Mutating a minibinder against a DUF2203 family protein

The target was a DUF2203 family protein from Gemmatimonadota.

Target sequence, possibly one domain of the protein: MTATRTDRLFGQEEASATLPLVRQVVADIQRDNQALEIVLPRLKEARIRSREPGAGVPELEQLRHEVAEITTRFEAYLDELARVGCVYRGTTGNVDFRSEEGGRPVFLCWSPDEPTVTWSHPIGLACRFRSPIETHVVLPVGGL

Starting binder sequence: SEEDQRILDALVAVLRFMREYGVPLEDLVRLLKLFVRMGGLTEGQRREVERMIAELERMVEEQRRAREQ

Predicted structure:
């Protein structure tokens, strides 16, 4: 059964071509991260209030439902990125695409404020250790 | 490895914190699985987090069985 496309290798232009879709998914992820940051403190407060005698529980259940729905959407977002073949890095907000440079495995790295994919970093290092993508030019025979 | 233990201890603290907020155990399992899917873990860290997931899933099942008794 085909589960994901995370084993796909990308060239720079191929990765950049996914960005109309990928940018929208990342924006959705970031919006729902903000929603979760708002909901969790309210959930804690609602749980505390629900311990009082005579307290109703509708607010607690509504907030739990909201967390469950956000979680379901995160699953769908990550599924969509996996179908593209890329990975969202939650701590940095960047997206990595598997690639190769000179036969060595690398990630091509993109942050949402960038118009195209122009950076790479070694597998095993975080995006902050990135450098410009090395472009291999096929030289004309006998010429340069 | 032992260097990885500090990262895993921080993850446990975050999960305990979210549980204290009232997030049901089942939803914590789902969120932890999403964390694994986002990658960036060493193989050793991934194995440890997957072990944590399995333990939490056993706890969910135990809670379910206890309600049925």
């Amino acid at each position: 059964m085909t589960a994901t496309r995370t084993d796909r290798l990308f060239g720079q232009e191929e990765a950049s071509a996914t960005l109309p879709l990928v940018r929208q998914v990342v924006a959705d992820i970031q919006r729902d991260n903000q929603a979760l940051e708002i909901v969790l403190p309210r959930l804690k407060e609602a749980r505390i209030r629900s311990r009082e005698p005579g307290a109703g529980v509708p607010e607690l259940e509504q907030l739990r439902h909201e967390v469950a729905e956000i979680t379901t959407r995160f699953e769908a977002y990550l599924d969509e990125l996996a179908r593209v073949g890329c990975v969202y890095r939650g701590t940095t907000g960047n997206v990595d695409f598997r690639s190769e440079e000179g036969g060595r495995p690398v990630f091509l790295c993109w942050s949402p404020d960038e118009p195209t994919v122009t950076w790479s970093h070694p597998i095993g290092l975080a995006c902050r250790f990135r450098s410009p993508i090395e472009t291999h030019v096929v030289l004309p025979v006998g010429g340069l | 490895s032992e260097e990885d233990q500090r990262i895993l201890d921080a993850l446990v603290a975050v999960l305990r914190f979210m549980r204290e907020y009232g997030v049901p155990l089942e939803d914590l399992v789902r969120l932890l699985k999403l964390f694994v899917r986002m990658g960036g873990l060493t193989e050793g860290q991934r194995r440890e987090v997957e072990r944590m997931i399995a333990e939490l899933e056993r706890m969910v099942e135990e809670q379910r069985r206890a309600r049925e008794q």

All structures and binding changes described here were computed predictions, not measurements.

The first variant combined the binder mutations R19K and L34W. Arg19, in helix 1, had made a backbone hydrogen bond to target Arg47, while Leu34, in helix 2, had rested against target Phe74, Glu75 and Leu78. The variant ranked far worse than the starting design, which remained the parent. It could not be placed reliably on the target. Tryptophan may have been too bulky, but neither mutation was tested alone.

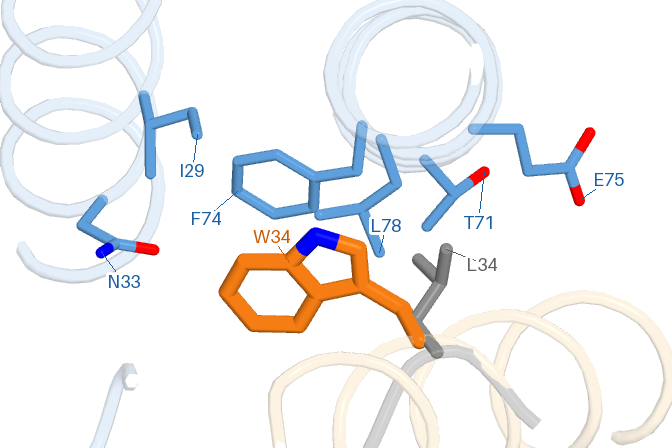
L34W near target Phe74, Glu75 and Leu78, with the old side chain in gray, the new one in orange and target residues in blue. Throughout, dashed lines are the polar contacts of just the one model drawn; the discussion ignores those that don't recur across predictions.

P24E changed a proline that lay against target Arg64, in the loop between binder helices 1 and 2. This variant ranked better and became the parent. Glu24 kept that contact and added a salt bridge to Arg64, although it sat near the like charge of target Glu61. The gain could reflect a longer, more flexible residue replacing proline, and need not have come from the charge.

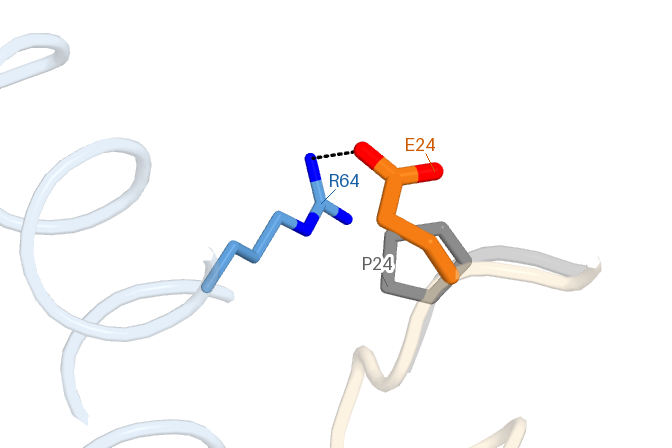
P24E beside target Arg64.

R30V and L34V placed valines in helix 2. Binder Arg30 had touched target Thr71, hydrogen-bonded to Thr72 and formed a salt bridge with Glu75, next to the patch covered by binder Leu34. The pair was expected to reduce affinity greatly and was dropped. No dependable binding arrangement emerged. Valine is short, uncharged and less suited to helices, so either mutation could have contributed.

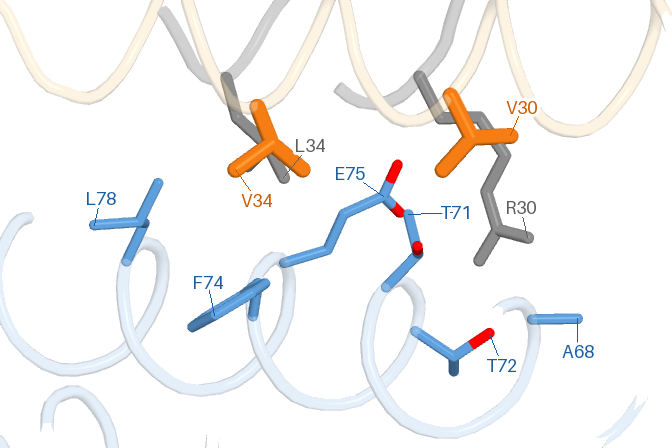
L34V and R30V with target Thr71, Thr72, Phe74, Glu75 and Leu78.

R30Y and R37I replaced binder Arg30, the partner of target Glu75, and binder Arg37, which had leaned on target Leu78 and formed a salt bridge with Asp79. The result ranked far worse than the parent, and its position on the target was uncertain. Losing positive charge opposite an acidic stretch of target helix was a plausible cause.

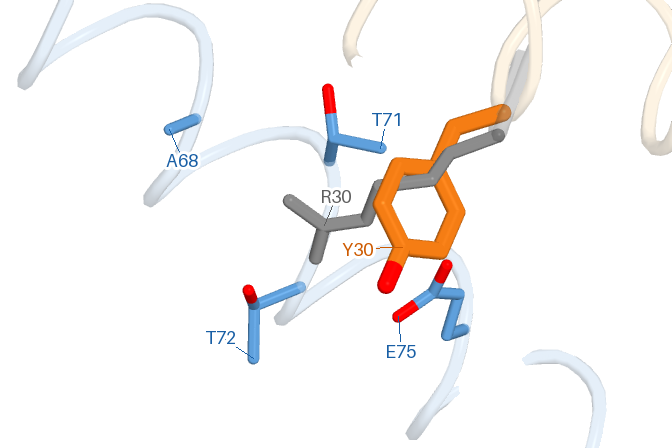
R30Y, laid onto the parent's pose, with target Ala68, Thr71, Thr72 and Glu75.

G22Q added a side chain to a binder loop glycine that had made a backbone hydrogen bond to target Arg64. A large reduction in affinity was expected, and no trustworthy complex was predicted. Glycine can adopt backbone angles that strain other residues, and the loop probably relied on that freedom or on its small size.

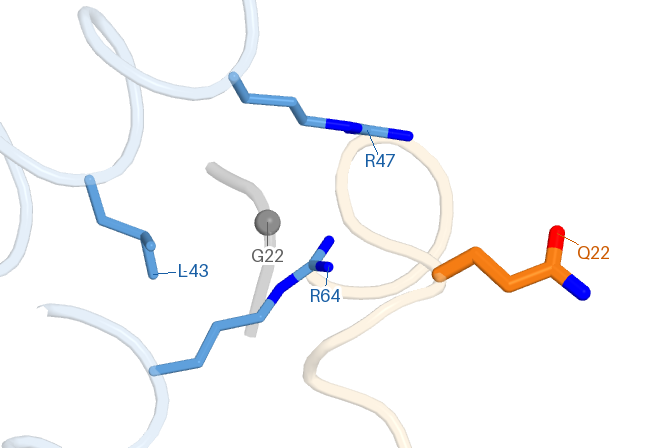
G22Q, laid onto the parent's pose, with target Leu43, Arg47 and Arg64.

F17Q and Y21D exchanged aromatic residues in binder helix 1 for polar ones. Phe17 had no consistent target contact, whereas Tyr21 had lain across target Leu40, Pro41 and Lys44, with its backbone hydrogen-bonded to that of Lys44. The variant ranked better, so both mutations joined P24E in the parent. Asp21 kept the backbone bond and the contact with Lys44, which Gln17 only grazed. A negative charge near that lysine may have helped, but no salt bridge appeared, and the credit could not be assigned to either mutation.

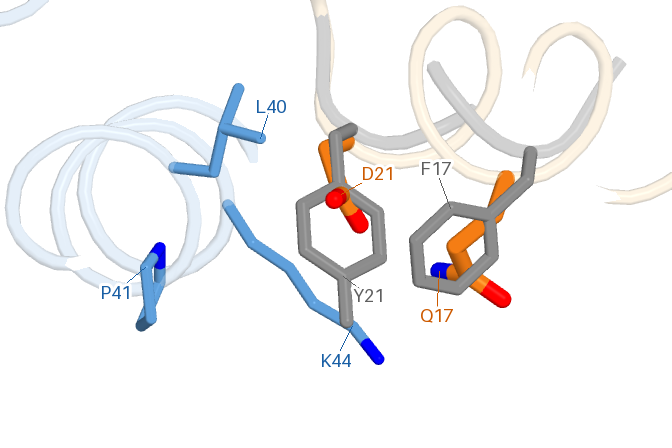
Y21D and F17Q with target Leu40, Pro41 and Lys44.

L34H put histidine where the binder's leucine had met target Phe74, Glu75 and Leu78. It ranked far worse than the new parent. His34 retained only Phe74. Binder Asp27 gained contacts with target Val67 and Thr71, but the hydrogen bonds from binder Arg30 to target Thr72 and from binder Met38 to target Arg89 disappeared. A polar ring seemed a poor fit for this largely hydrophobic patch.

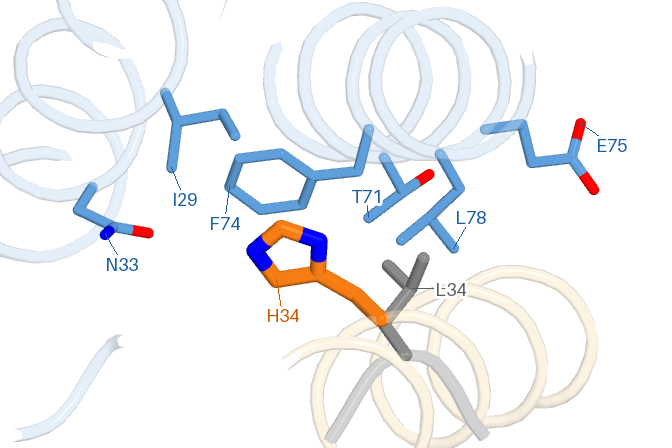
L34H among target Thr71, Phe74, Glu75 and Leu78.

G40D altered a binder loop glycine that had only brushed target Arg89. Expected affinity was essentially unchanged, and the parent was kept. Asp40 lay against target Arg89 and Thr91 and hydrogen-bonded to the threonine's backbone and side chain. Those bonds may only have repaid the cost of taking a charged group away from water.

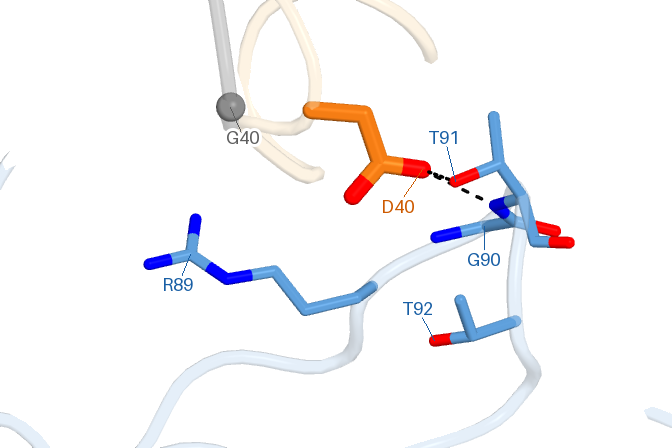
G40D beside target Arg89, Gly90, Thr91 and Thr92.

R30A and G39P came next. Binder Arg30 had engaged target Thr71, Thr72 and Glu75, while binder Gly39, in a loop, had lightly touched target Arg89. Together they ranked far worse, with no reliable placement on the target. Alanine could not supply arginine's polar interactions, and proline may have distorted the loop, but these effects could not be separated.

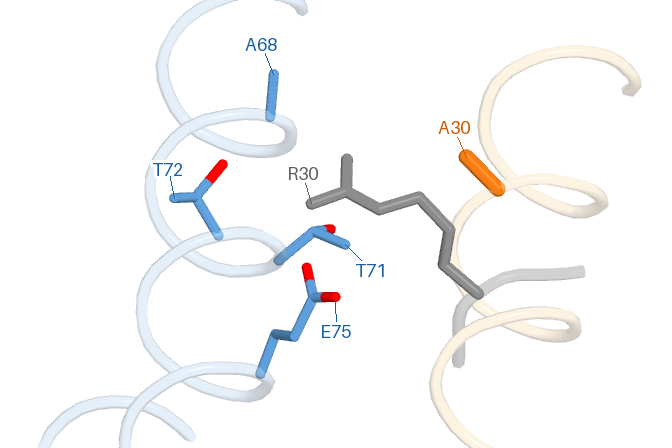
R30A with target Ala68, Thr71, Thr72 and Glu75.

R37V alone removed the binder arginine that had contacted target Leu78 and Asp79. It was expected to reduce affinity sharply. The binder settled in a different pose, with the Val37 backbone hydrogen-bonded to that of target Gly90. This suggested that arginine's reach and salt bridge had helped hold helix 2 in place.

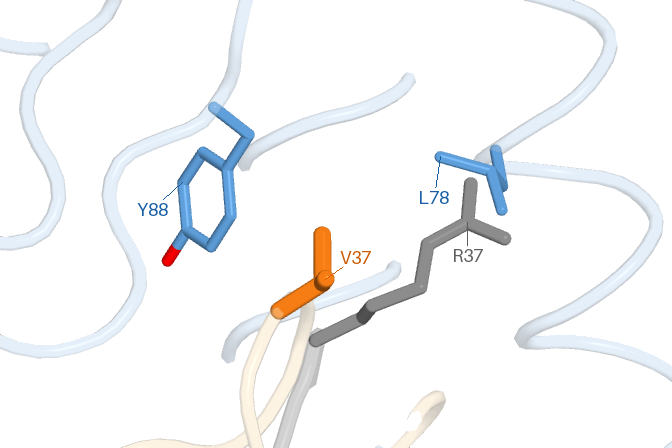
R37V near target Leu78 and Tyr88, with the parent binder laid onto the new pose.

V14Q in helix 1 and K33R in helix 2 changed binder residues that had no lasting contact with the target. The variant ranked about level with the parent and was not carried forward. Gln14 reached Val141 near the end of the target chain, while Arg33 still found no regular partner. Both positions appeared peripheral.

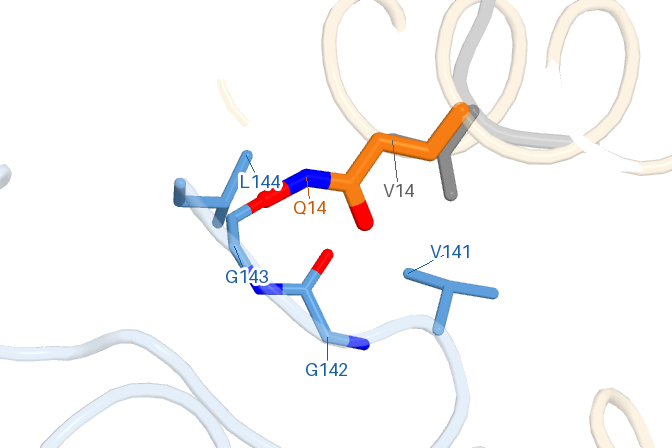
V14Q near target Val141, Gly142, Gly143 and Leu144.

L34Y was paired with G40D, changing the binder leucine on target Phe74, Glu75 and Leu78 and the glycine near target Arg89. This combination ranked worse. Tyr34 kept Phe74 and Leu78 and hydrogen-bonded to target Asn33, while Asp40 again bonded to target Thr91. Binder Asp27 and Arg37 gained hydrogen bonds, but binder Arg30 and Met38 lost theirs to target Thr72 and Arg89, as with L34H. Since G40D alone had been neutral, tyrosine was the likelier cause, perhaps because its ring displaced neighboring contacts.

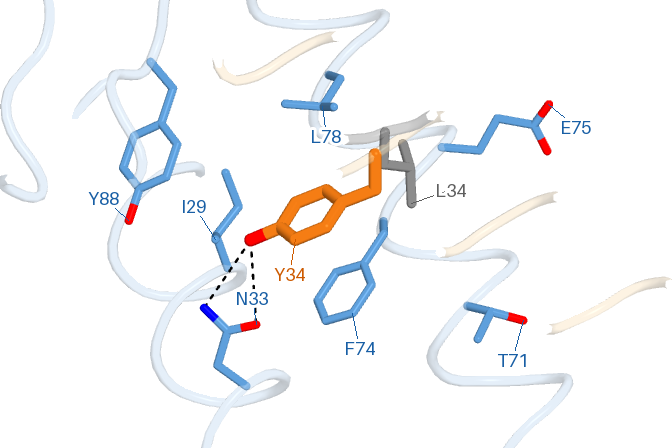
L34Y among target Asn33, Phe74, Glu75 and Leu78.

V36I and R37V changed adjacent residues in binder helix 2. Val36 had made no persistent target contact, while Arg37 had met target Leu78 and Asp79. The variant ranked far worse. Its pose shifted, with Val37 touching target Leu78 and bonding through its backbone to target Gly90. Ile36 stayed unengaged and apparently did not make up for the missing arginine.

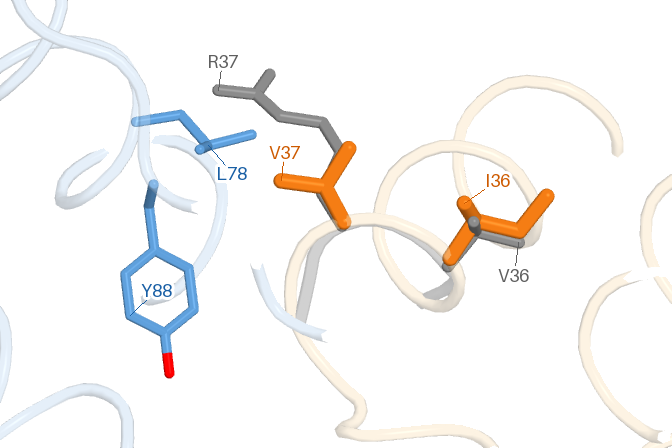
R37V and V36I with target Leu78 and Tyr88, the parent binder laid onto the new pose.

M38A shortened a methionine in binder helix 2 that had nestled against target Leu78, Tyr88 and Gly90 and made a backbone hydrogen bond to Arg89. The mutation was expected to reduce affinity. Ala38 merely skimmed the target from Val87 to Gly90, probably leaving empty the space that the long hydrophobic side chain had filled.

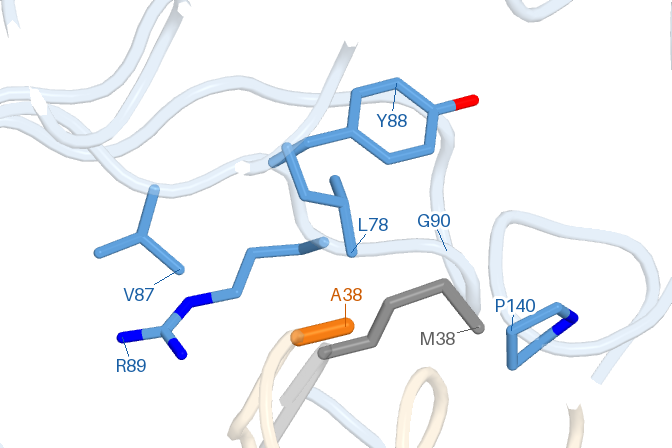
M38A with target Leu78, Val87, Tyr88, Arg89 and Gly90.

E24M replaced the binder loop glutamate that had touched target Arg64 and formed a salt bridge with it. The ranking hardly moved, so Glu24 stayed. Met24 still lay along Arg64 without any charge, suggesting that side-chain contact or the removal of proline explained the earlier gain better than the salt bridge did.

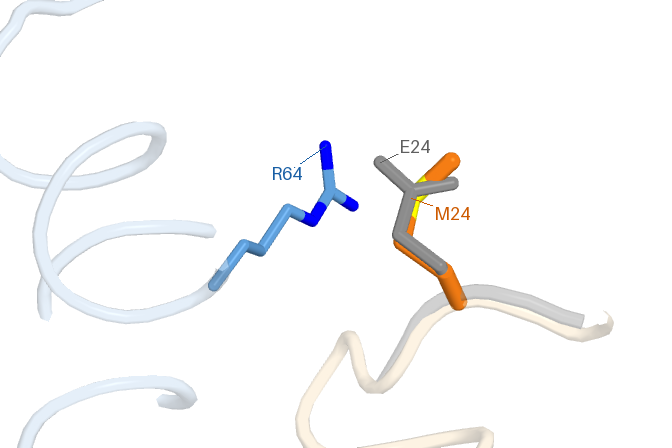
E24M beside target Arg64.

L34D introduced an acid where the binder's leucine had covered target Phe74, Glu75 and Leu78. It ranked far worse than the parent. Asp34 rested only on Leu78 and sat close to the negative Glu75, so lost hydrophobic contact and charge repulsion probably both contributed.

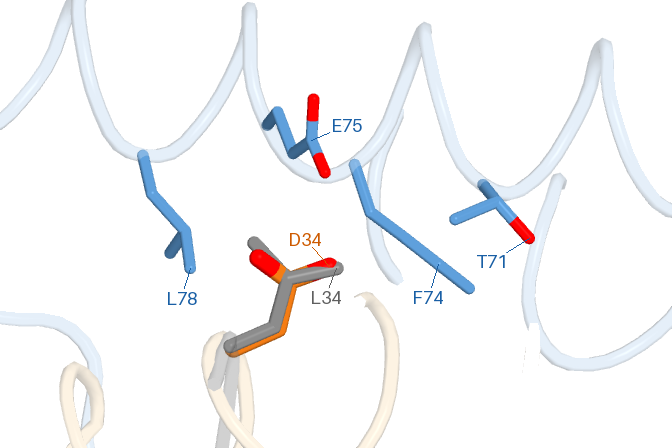
L34D among target Thr71, Phe74, Glu75 and Leu78.

The best design overall carried F17Q, Y21D and P24E. It ranked far better than the starting binder, and its interface was predicted with confidence.

Final binder sequence: SEEDQRILDALVAVLRQMREDGVELEDLVRLLKLFVRMGGLTEGQRREVERMIAELERMVEEQRRAREQ

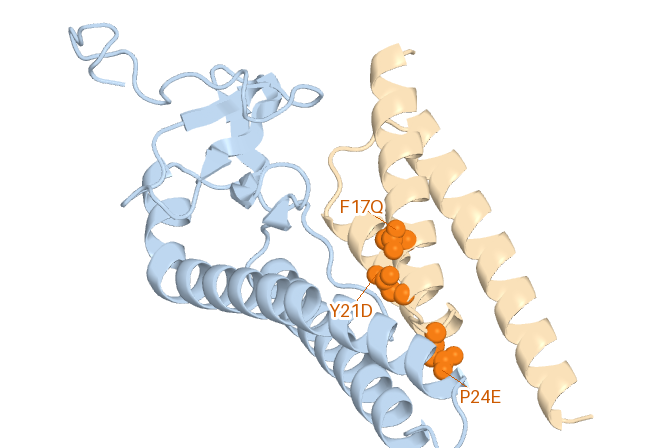
The whole final complex, with the target in pale blue, the binder in pale orange and the side chains changed by F17Q, Y21D and P24E as orange spheres.

Against this target, the predictions favored a binder helix with hydrophobic side chains flanked by positive ones. Leu34 fitted target Phe74 and Leu78, and Met38 supplied the length to reach target Tyr88, supported by binder Leu31 and Phe35. Binder Arg30 and Arg37 paired with target Glu75 and Asp79. Around the preceding loop, the predictions favored glycine at binder position 22, a flexible glutamate or methionine at 24 against target Arg64, and the polar combination of Gln17 and Asp21 near target Lys44.

The predictions disfavored every variant that put a ring, a shorter side chain or an acid at binder position 34, removed Arg30 or Arg37, trimmed Met38 or replaced Gly22. Extra contacts from binder positions 14 and 40 brought no clear gain in expected affinity.